# Side-chain replacements at an antibody interface with an Elusimicrobiota protein

The surface covered by the antibody comprised several strands, their neighbouring loops and a short acidic stretch of helix. It belonged to the S-adenosyl-l-methionine hydroxide adenosyltransferase C-terminal domain-containing protein of an Elusimicrobiota bacterium. All structures were computed, so every effect on binding is a prediction, not a measurement.

Target sequence: MTLQNFSYEIKKLGNKKIVVGKYLFSDSFGNIITSLPEEVLNKNKIERYYLTICYKNKPMFKAKIKKCYADVKEKEFLAYVNSIGYIEVAINKANAYEFLKNKIDLTSSEFWLVYE

Starting antibody Fv: VH: DVQLQESGPSLVKPSQTLSLTCSVTGDSVASGYWSWIRKFPGNRLEYMGYVFSERRIEYNPSLKSRISITRDTSKNQYYLDLNSVTTEDTATYYCANTRRDYWGQGTLVTVSA VL: DIVLTQSPATLSVTPGNSVSLSCRASQSIIFLVHWYQQKSHESPRLLIKAASTRMSGIPSRFSGSGSGTDFTLSINSVETEDFGMYFCQQVFRTPYTFGGGTKLEIK

This is the structural model for those sequences.
Amino acid sequence: MTLQNFSYEIKKLGNKKIVVGKYLFSDSFGNIITSLPEEVLNKNKIERYYLTICYKNKPMFKAKIKKCYADVKEKEFLAYVNSIGYIEVAINKANAYEFLKNKIDLTSSEFWLVYE
Amino acid sequence: DVQLQESGPSLVKPSQTLSLTCSVTGDSVASGYWSWIRKFPGNRLEYMGYVFSERRIEYNPSLKSRISITRDTSKNQYYLDLNSVTTEDTATYYCANTRRDYWGQGTLVTVSA
Amino acid sequence: DIVLTQSPATLSVTPGNSVSLSCRASQSIIFLVHWYQQKSHESPRLLIKAASTRMSGIPSRFSGSGSGTDFTLSINSVETEDFGMYFCQQVFRTPYTFGGGTKLEIK
Repeated sequence: MTLQNFSYEIKKLGNKKIVVGKYLFSDSFGNIITSLPEEVLNKNKIERYYLTICYKNKPMFKAKIKKCYADVKEKEFLAYVNSIGYIEVAINKANAYEFLKNKIDLTSSEFWLVYE
Repeated sequence: DVQLQESGPSLVKPSQTLSLTCSVTGDSVASGYWSWIRKFPGNRLEYMGYVFSERRIEYNPSLKSRISITRDTSKNQYYLDLNSVTTEDTATYYCANTRRDYWGQGTLVTVSA
Repeated sequence: DIVLTQSPATLSVTPGNSVSLSCRASQSIIFLVHWYQQKSHESPRLLIKAASTRMSGIPSRFSGSGSGTDFTLSINSVETEDFGMYFCQQVFRTPYTFGGGTKLEIK
């Protein structure tokens, strides 16, 4: 029996393959570290991906993958590869954890990495 | 290939500012996490801090009153400034991008009267 | 700050034998520990990331294990090129602190 990689898995959504990650922890800024390692990205085409935050199989929030932390408007979601090589979700000039914790259960949420 | 090269003084007097430059070739300092790490006599490593962007810079709290890490993307360089040094700041200083396992060769800085 | 305690401080081994190096964290860091090797007059070299992921080009005799607070670097059949310093680093919370190191030396 093949045990799932508990950090992430590949699923089909219609005709597309998506990479599905989980919540790992939040940092002192309230940024959300996902289980999606940088290796799942095509490093030459990082900005062609987006991340969907899904709760109970419903897409709730969407974040574009960016090379730099502050490439979005204030209060928008963004995602990027963090200092330890995992995809991290933030809200520009806000606390993503505090925003999300009252709307979804992060520990049972999924992070869907989709190539555009 | 990516190369990191430290440059700066090898001797600094107590109370002065230690200023080091890391020159990067083969990758851009405009993206990624660019760190300073030092190794004391006796093989103790200390993480000093990193710069990611002008809005995301983190310092070791033990150094926060004395340290500044900055970058110049047009020169593809980043910098360490450590103020008010003492002999306890004698160490080999490395610039590094530890996520990518990029390290300079290290530069020994001695703080002595 | 998260303190990493490495033991033993020095480990003497005859080439061909196997060793285990310990790194213990003062709080849970999940699996977010890196292992480095540093030989005399060289920069550190990343061996293992995230507790157990061996870096490309690192011999298979190196392996990492552990989670929570207790982590181990194992070297099966130590070779003469393996002697030097070994450091763990936590990457869970800044500052990304290092352990005090274990010196691996020839017996």

Heavy- and light-chain residues carry the prefixes H: and L:, and target residues have none. Numbering is sequential along each chain and follows no antibody scheme. Each mutant was made from, and compared with, the parent sequence, meaning the best design at that point.

## The Tyr69 loop, the acidic helix and Ser83

H:Phe52→Val/L:Lys49→Asp/L:Arg93→Ser gave a large predicted loss. In the parent sequence, H:Phe52 lay against Cys68 and Tyr69, framework residue L:Lys49 formed a salt bridge with Glu39, and L:Arg93 grazed Ser26. The mutant could not be placed reliably on the target. Reduced aromatic packing and repulsion between aspartate and the acidic helix were both plausible causes.

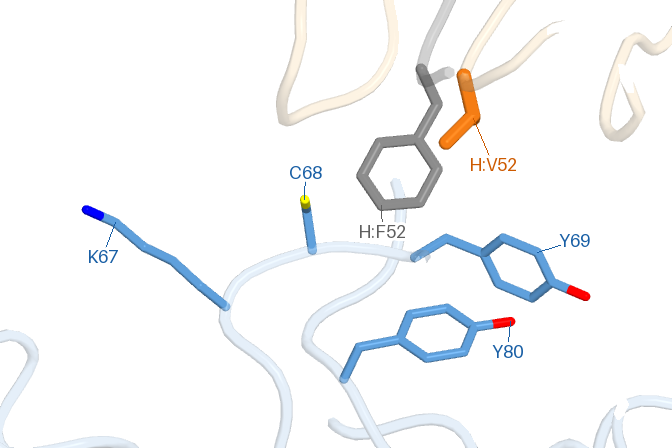
H:Phe52→Val, with the old side chain in gray, the new one in orange, and target residues Lys67, Cys68, Tyr69 and Tyr80 in blue. The close-ups each come from a single predicted structure, whose polar contacts are dashed; the text counts only contacts that most of the models share.

With H:Tyr33→Arg/H:Glu58→Leu/L:Arg93→Gln, the modelled interface deteriorated sharply, and no dependable complex emerged. H:Tyr33 had rested on Asn82 and Ser83, and H:Glu58 on Phe29. A flexible, charged arginine may have been a poor substitute for the ring at H:33, although its effect was not isolated.

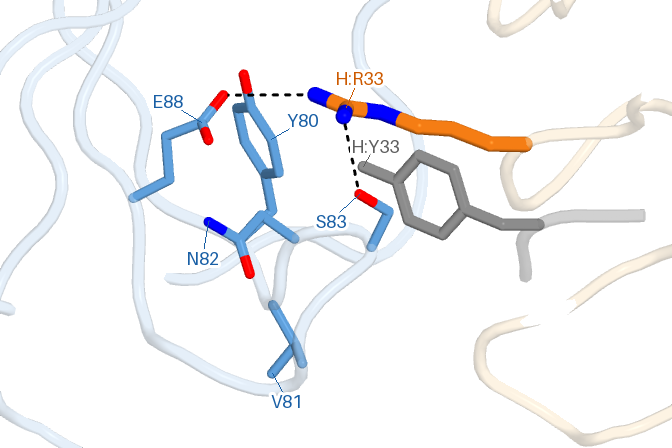
H:Tyr33→Arg beside target residues Tyr80, Asn82, Ser83 and Glu88.

## The heavy-chain loops around Phe29 and Tyr69

H:Tyr33→Phe/H:Arg56→Gln/H:Glu58→Tyr was predicted to boost binding and became the parent sequence. H:Phe33 retained the Asn82 and Ser83 contacts and added Tyr80. At H:56, glutamine gave up salt bridges to Asp27 and Glu88 but kept the Phe29 packing and Tyr80 hydrogen bond, and also bonded to Asn31. H:Tyr58 put a ring against Phe29 in place of a carboxylate.

Nearby, H:Ser31 gained a hydrogen bond to the Lys67 backbone, H:Phe52 reached Tyr80 and H:Ser53 met Tyr69, whereas H:Arg99 left Ile84 and L:Tyr96 lost its bond to Ser83. Together, the changes suggested that this aromatic patch suited less charged partners.

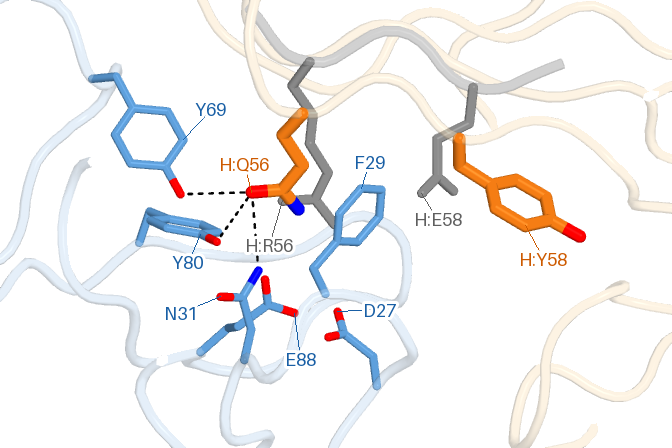
H:Arg56→Gln/H:Glu58→Tyr with target residues Asp27, Phe29, Asn31, Tyr80 and Glu88.

H:Ala30→Pro/H:Ser53→Asn/L:Tyr96→Pro produced a large predicted loss and left the binding orientation uncertain. H:Ser53 had contacted Tyr69, while H:Ala30 only brushed Cys68, and L:Tyr96 only Ser83 and Ile84. Because proline restricts the backbone, distorted loops seemed a likelier explanation than the loss of those marginal contacts.

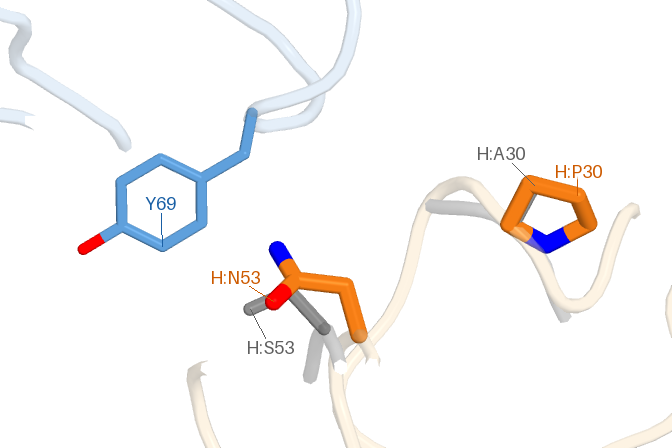
H:Ala30→Pro/H:Ser53→Asn laid onto the earlier design's pose, with target Tyr69.

H:Tyr58→Leu improved the modelled interface and was carried forward. Both side chains lay against Phe29, and L:Arg93 gained a hydrogen bond to the Ser26 backbone. Phe29 therefore did not require an aromatic partner, and the smaller leucine perhaps let the neighbouring light chain settle more closely.

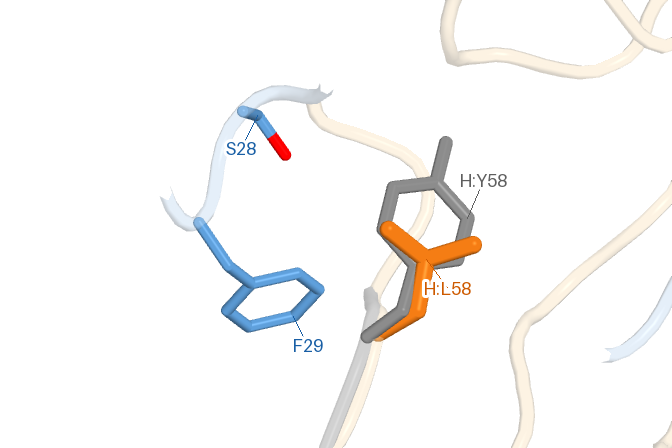
H:Tyr58→Leu next to target residues Ser28 and Phe29.

## CDR-H1 between Lys67 and Ser83

H:Phe33→Leu/L:Ile30→Leu/L:Phe92→Tyr was predicted to diminish binding greatly. H:Leu33 held Ser83 but no longer reached Tyr80 or Asn82, and H:Ser31 lost its bond to Lys67. At L:30, packing against Phe6 gave way to glancing contact with Leu24 and Phe25, while L:Tyr92 stayed on Phe25. Thinner packing in both chains probably contributed, suggesting that shape mattered as well as hydrophobicity.

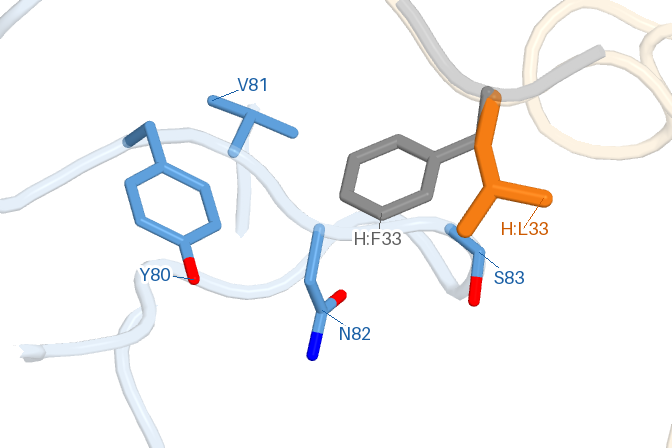
H:Phe33→Leu facing target residues Tyr80, Val81, Asn82 and Ser83.

H:Ser31→Val/H:Ser53→Asn/L:Tyr96→Arg yielded a predicted gain, and all three replacements entered the parent sequence. H:Val31 leaned on Lys67 instead of bonding to its backbone. L:Arg96 hydrogen-bonded to Ser83, where tyrosine had made no lasting contact. These additions may have outweighed a looser contact between H:Asn53 and Tyr69 and the loss of the bond from L:Arg93 to Ser26. Tolerance of H:Asn53 here also pointed to the prolines as the earlier problem.

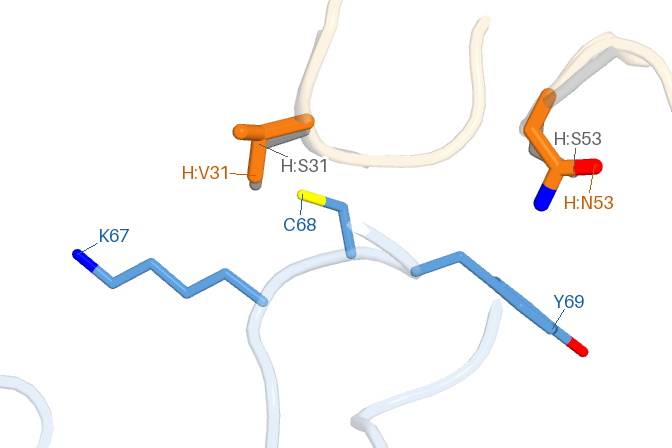
H:Ser31→Val/H:Ser53→Asn along target residues Lys67, Cys68 and Tyr69.

H:Phe33→Gln caused a large predicted loss. Glutamine stayed against Asn82 and Ser83 and hydrogen-bonded to both the backbone and side chain of Ser83, but it lost Tyr80. Although H:Asn53 gained packing with Tyr69, the contacts of H:Tyr50 with Ser83, H:Gln56 with Tyr80 and H:Arg99 with Gly85 disappeared. New hydrogen bonds apparently could not replace a ring that also supported its neighbours.

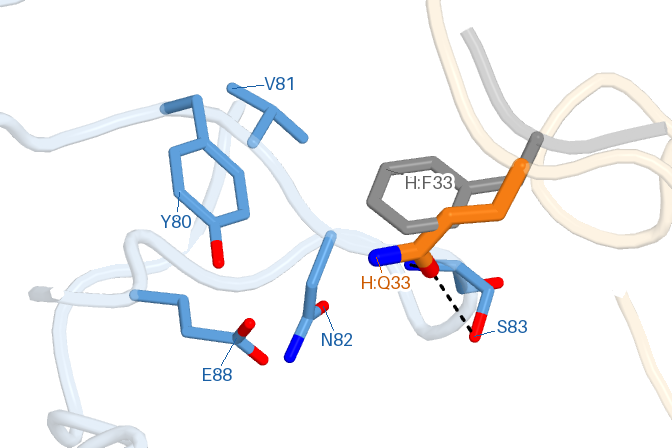
H:Phe33→Gln among target residues Tyr80, Asn82, Ser83 and Glu88.

After H:Phe33→Tyr/H:Arg55→Glu/L:Phe92→Leu, the modelled interface deteriorated severely. H:Glu55 added a salt bridge to the existing Lys93 contact, and L:Leu92 remained on Phe25. However, H:Tyr33 lost its packing with Tyr80, H:Gln56 lost its bond to the same residue, and H:Val31 left Lys67. The added hydroxyl may have disturbed the fit around Tyr80, though the other replacements could have shared responsibility.

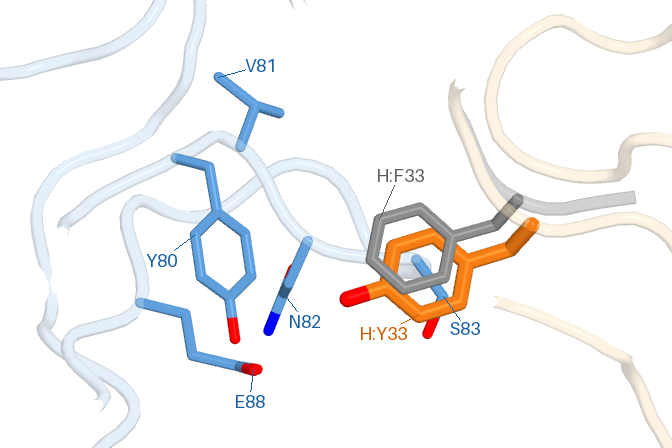
H:Phe33→Tyr with target residues Tyr80, Val81, Asn82 and Ser83.

## Glu38 and the Ile84 loop

H:Arg99→Glu/L:Phe31→Trp/L:Thr94→Leu was predicted to diminish binding steeply, and no credible binding mode was found. H:Arg99 of CDR-H3 had formed a salt bridge with Glu38 while lying along Val81, Ser83 and Gly85, so reversing its charge probably introduced repulsion. Tryptophan might also have crowded the site that L:Phe31 occupied among Phe6, Leu24 and Tyr86. L:Thr94 had lacked a persistent target contact.

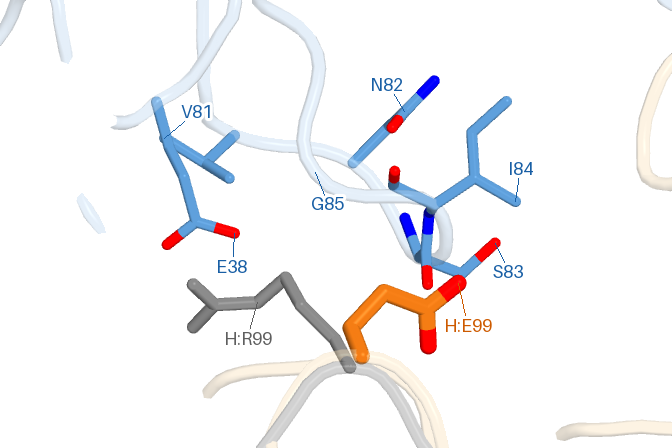
H:Arg99→Glu laid onto the earlier design's pose, with target residues Glu38, Val81, Ser83 and Gly85.

H:Leu58→Ile/H:Arg99→Gln/L:Arg96→Lys led to a large predicted loss. H:Ile58 still met Phe29, and L:Lys96 still bonded to Ser83. H:Gln99 kept Ser83 but exchanged the Glu38 salt bridge for a hydrogen bond and lost Val81 and Gly85. H:Tyr50 left Ser83, and H:Gln56 bonded to Tyr69 instead of Tyr80. A new salt bridge from H:Arg100 to Glu38 did not compensate, which suggested that arginine's reach at H:99 counted alongside its charge.

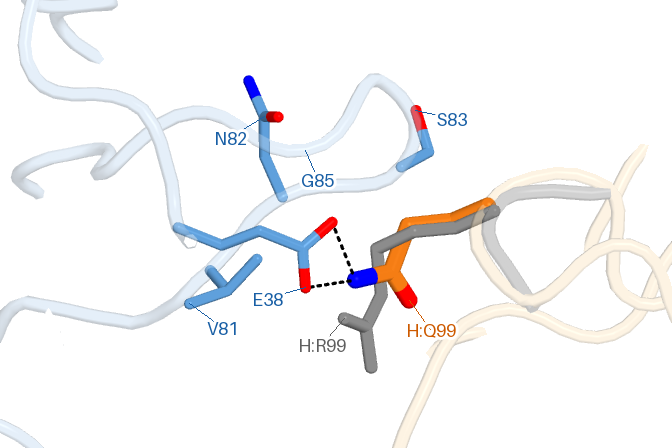
H:Arg99→Gln near target residues Glu38, Val81, Ser83 and Gly85.

For H:Gly32→Leu/H:Arg55→Leu/L:Val91→Glu, the predicted loss was large, and the complex could not be modelled with confidence. Previously, L:Val91 had rested on Ile84 and H:Arg55 on Lys93, while H:Gly32 skimmed Lys67. Placing a carboxylate against hydrophobic Ile84 was probably costly, and adding bulk at the glycine may have reshaped CDR-H1.

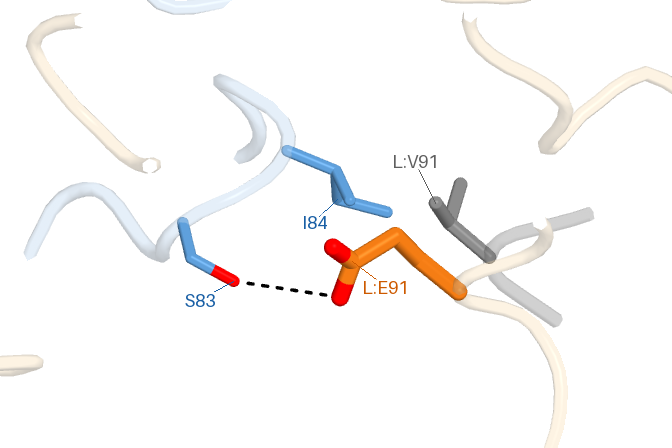
L:Val91→Glu beside target residues Ser83 and Ile84.

## The aromatic patches at Tyr80, Tyr86 and Phe29

H:Gln56→His left predicted binding essentially unchanged, and the parent sequence was retained. Histidine preserved the Phe29 contact without the hydrogen bonds to Asn31 and Tyr80. Those bonds may have offered little net benefit, as often happens when polar groups can bond to water instead.

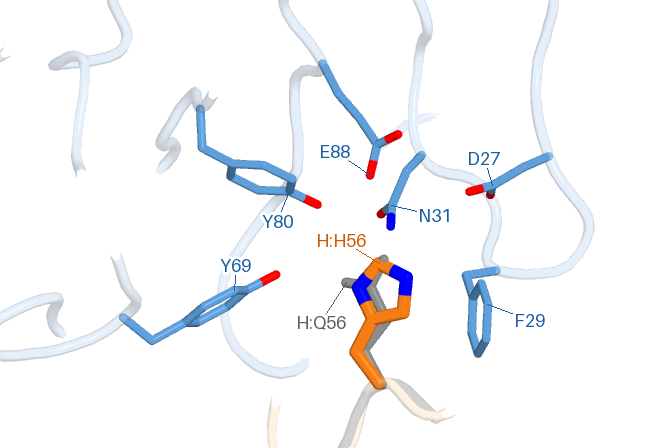
H:Gln56→His with target residues Asp27, Phe29, Asn31 and Tyr80.

With L:Phe31→Tyr, the modelled interface fared about the same, and the replacement was not adopted. The ring exchanged Phe6, Leu24 and Tyr86 for Leu3, while L:Leu32 picked up Tyr86. This patch seemed to accept more than one packing arrangement.

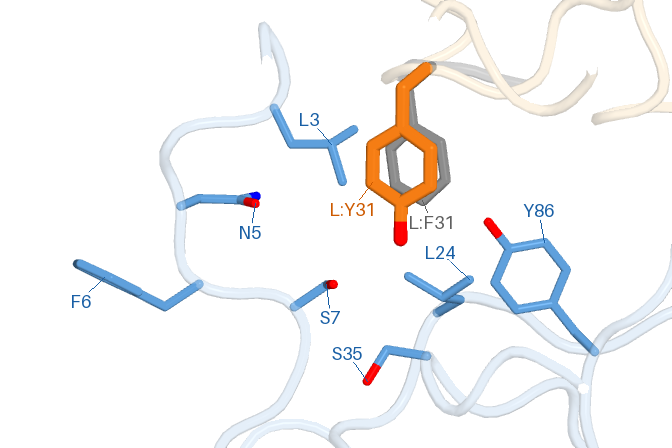
L:Phe31→Tyr among target residues Leu3, Phe6, Leu24 and Tyr86.

H:Arg55→Ile/H:Leu58→Phe/L:Thr94→Ala was predicted to diminish binding. H:Ile55 and H:Phe58 maintained the contacts with Lys93 and Phe29, respectively, and neither residue at L:94 engaged the target consistently. Elsewhere, H:Tyr50 lost Ser83 and L:Ala50 lost Tyr86. The contacts at the replaced positions did not explain the result, although it agreed with the earlier preference for leucine over a ring at H:58.

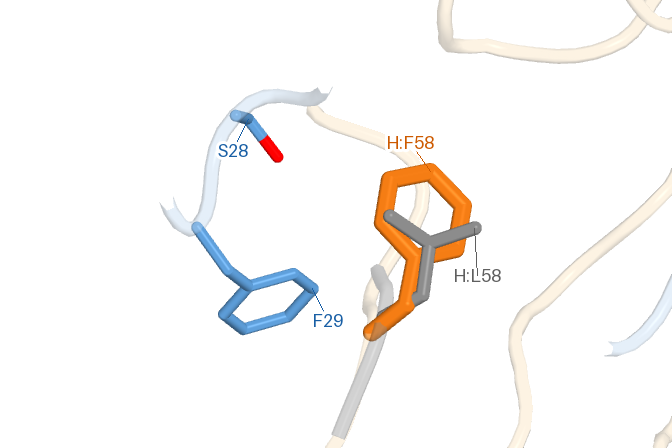
H:Leu58→Phe next to target residues Ser28 and Phe29.

H:Phe33→Tyr/H:Phe52→Asn/H:Asn53→Thr resulted in a predicted loss. H:Tyr33 traded Tyr80 for packing and a backbone hydrogen bond at Val81. H:Asn52 abandoned Tyr69 and Tyr80, and H:Thr53 made no stable contact. H:Val31, H:Arg55 and H:Gln56 also lost their packing, although L:Arg93 regained its bond to Ser26. The pattern suggested that the heavy-chain loops loosened without the two phenylalanines.

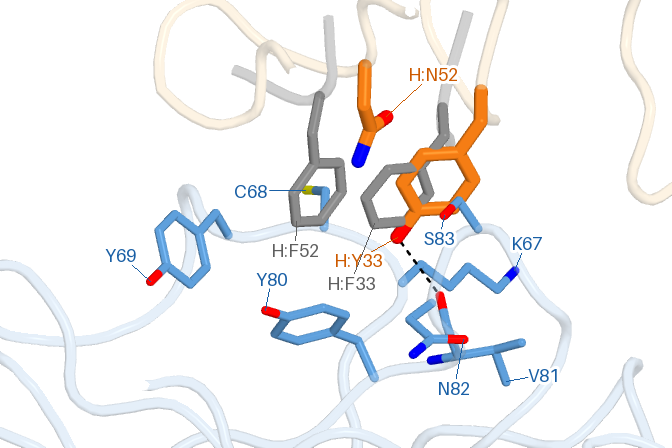
H:Phe33→Tyr/H:Phe52→Asn with target residues Tyr69, Tyr80, Val81 and Ser83.

## The whole interface

The best design carried H:Ser31→Val/H:Tyr33→Phe/H:Ser53→Asn/H:Arg56→Gln/H:Glu58→Leu/L:Tyr96→Arg. It showed a large predicted gain over the starting antibody, and its interface was modelled with confidence.

Final sequence: VH: DVQLQESGPSLVKPSQTLSLTCSVTGDSVAVGFWSWIRKFPGNRLEYMGYVFNERQILYNPSLKSRISITRDTSKNQYYLDLNSVTTEDTATYYCANTRRDYWGQGTLVTVSA VL: DIVLTQSPATLSVTPGNSVSLSCRASQSIIFLVHWYQQKSHESPRLLIKAASTRMSGIPSRFSGSGSGTDFTLSINSVETEDFGMYFCQQVFRTPRTFGGGTKLEIK

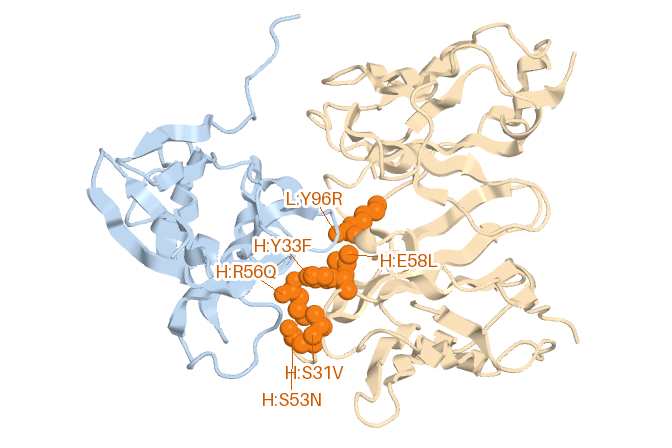
The whole final complex, with the target in pale blue, the binder in pale orange and the side chains that differ from the start as orange spheres.

In the heavy chain, the predictions favored phenylalanine at H:33 against Tyr80, Asn82 and Ser83, and leucine at H:58 against Phe29. Both preferences had support from single replacements. Combined replacements pointed less directly to an aromatic ring at H:52 for Tyr69 and Tyr80, arginine at H:99 for Glu38, and valine at H:31 for Lys67. Glutamine and histidine served about equally at H:56.

In the light chain, the favored model placed nonpolar side chains at L:30, L:31, L:32, L:50, L:91 and L:92 over Phe6, Leu24, Phe25, Ile84 and Tyr86, with tyrosine also accepted at L:31. Lysine at L:49 paired with Glu38 and Glu39, and arginine at L:96 supplied a hydrogen bond to Ser83.

Mostly on the evidence of combined replacements, the predictions disfavored acidic side chains facing the acidic helix or Ile84, prolines at H:30 and L:96, and removal of the rings at H:33 and H:52. Overall, they favored preserving close packing around Tyr80 over adding hydrogen bonds or salt bridges at its expense.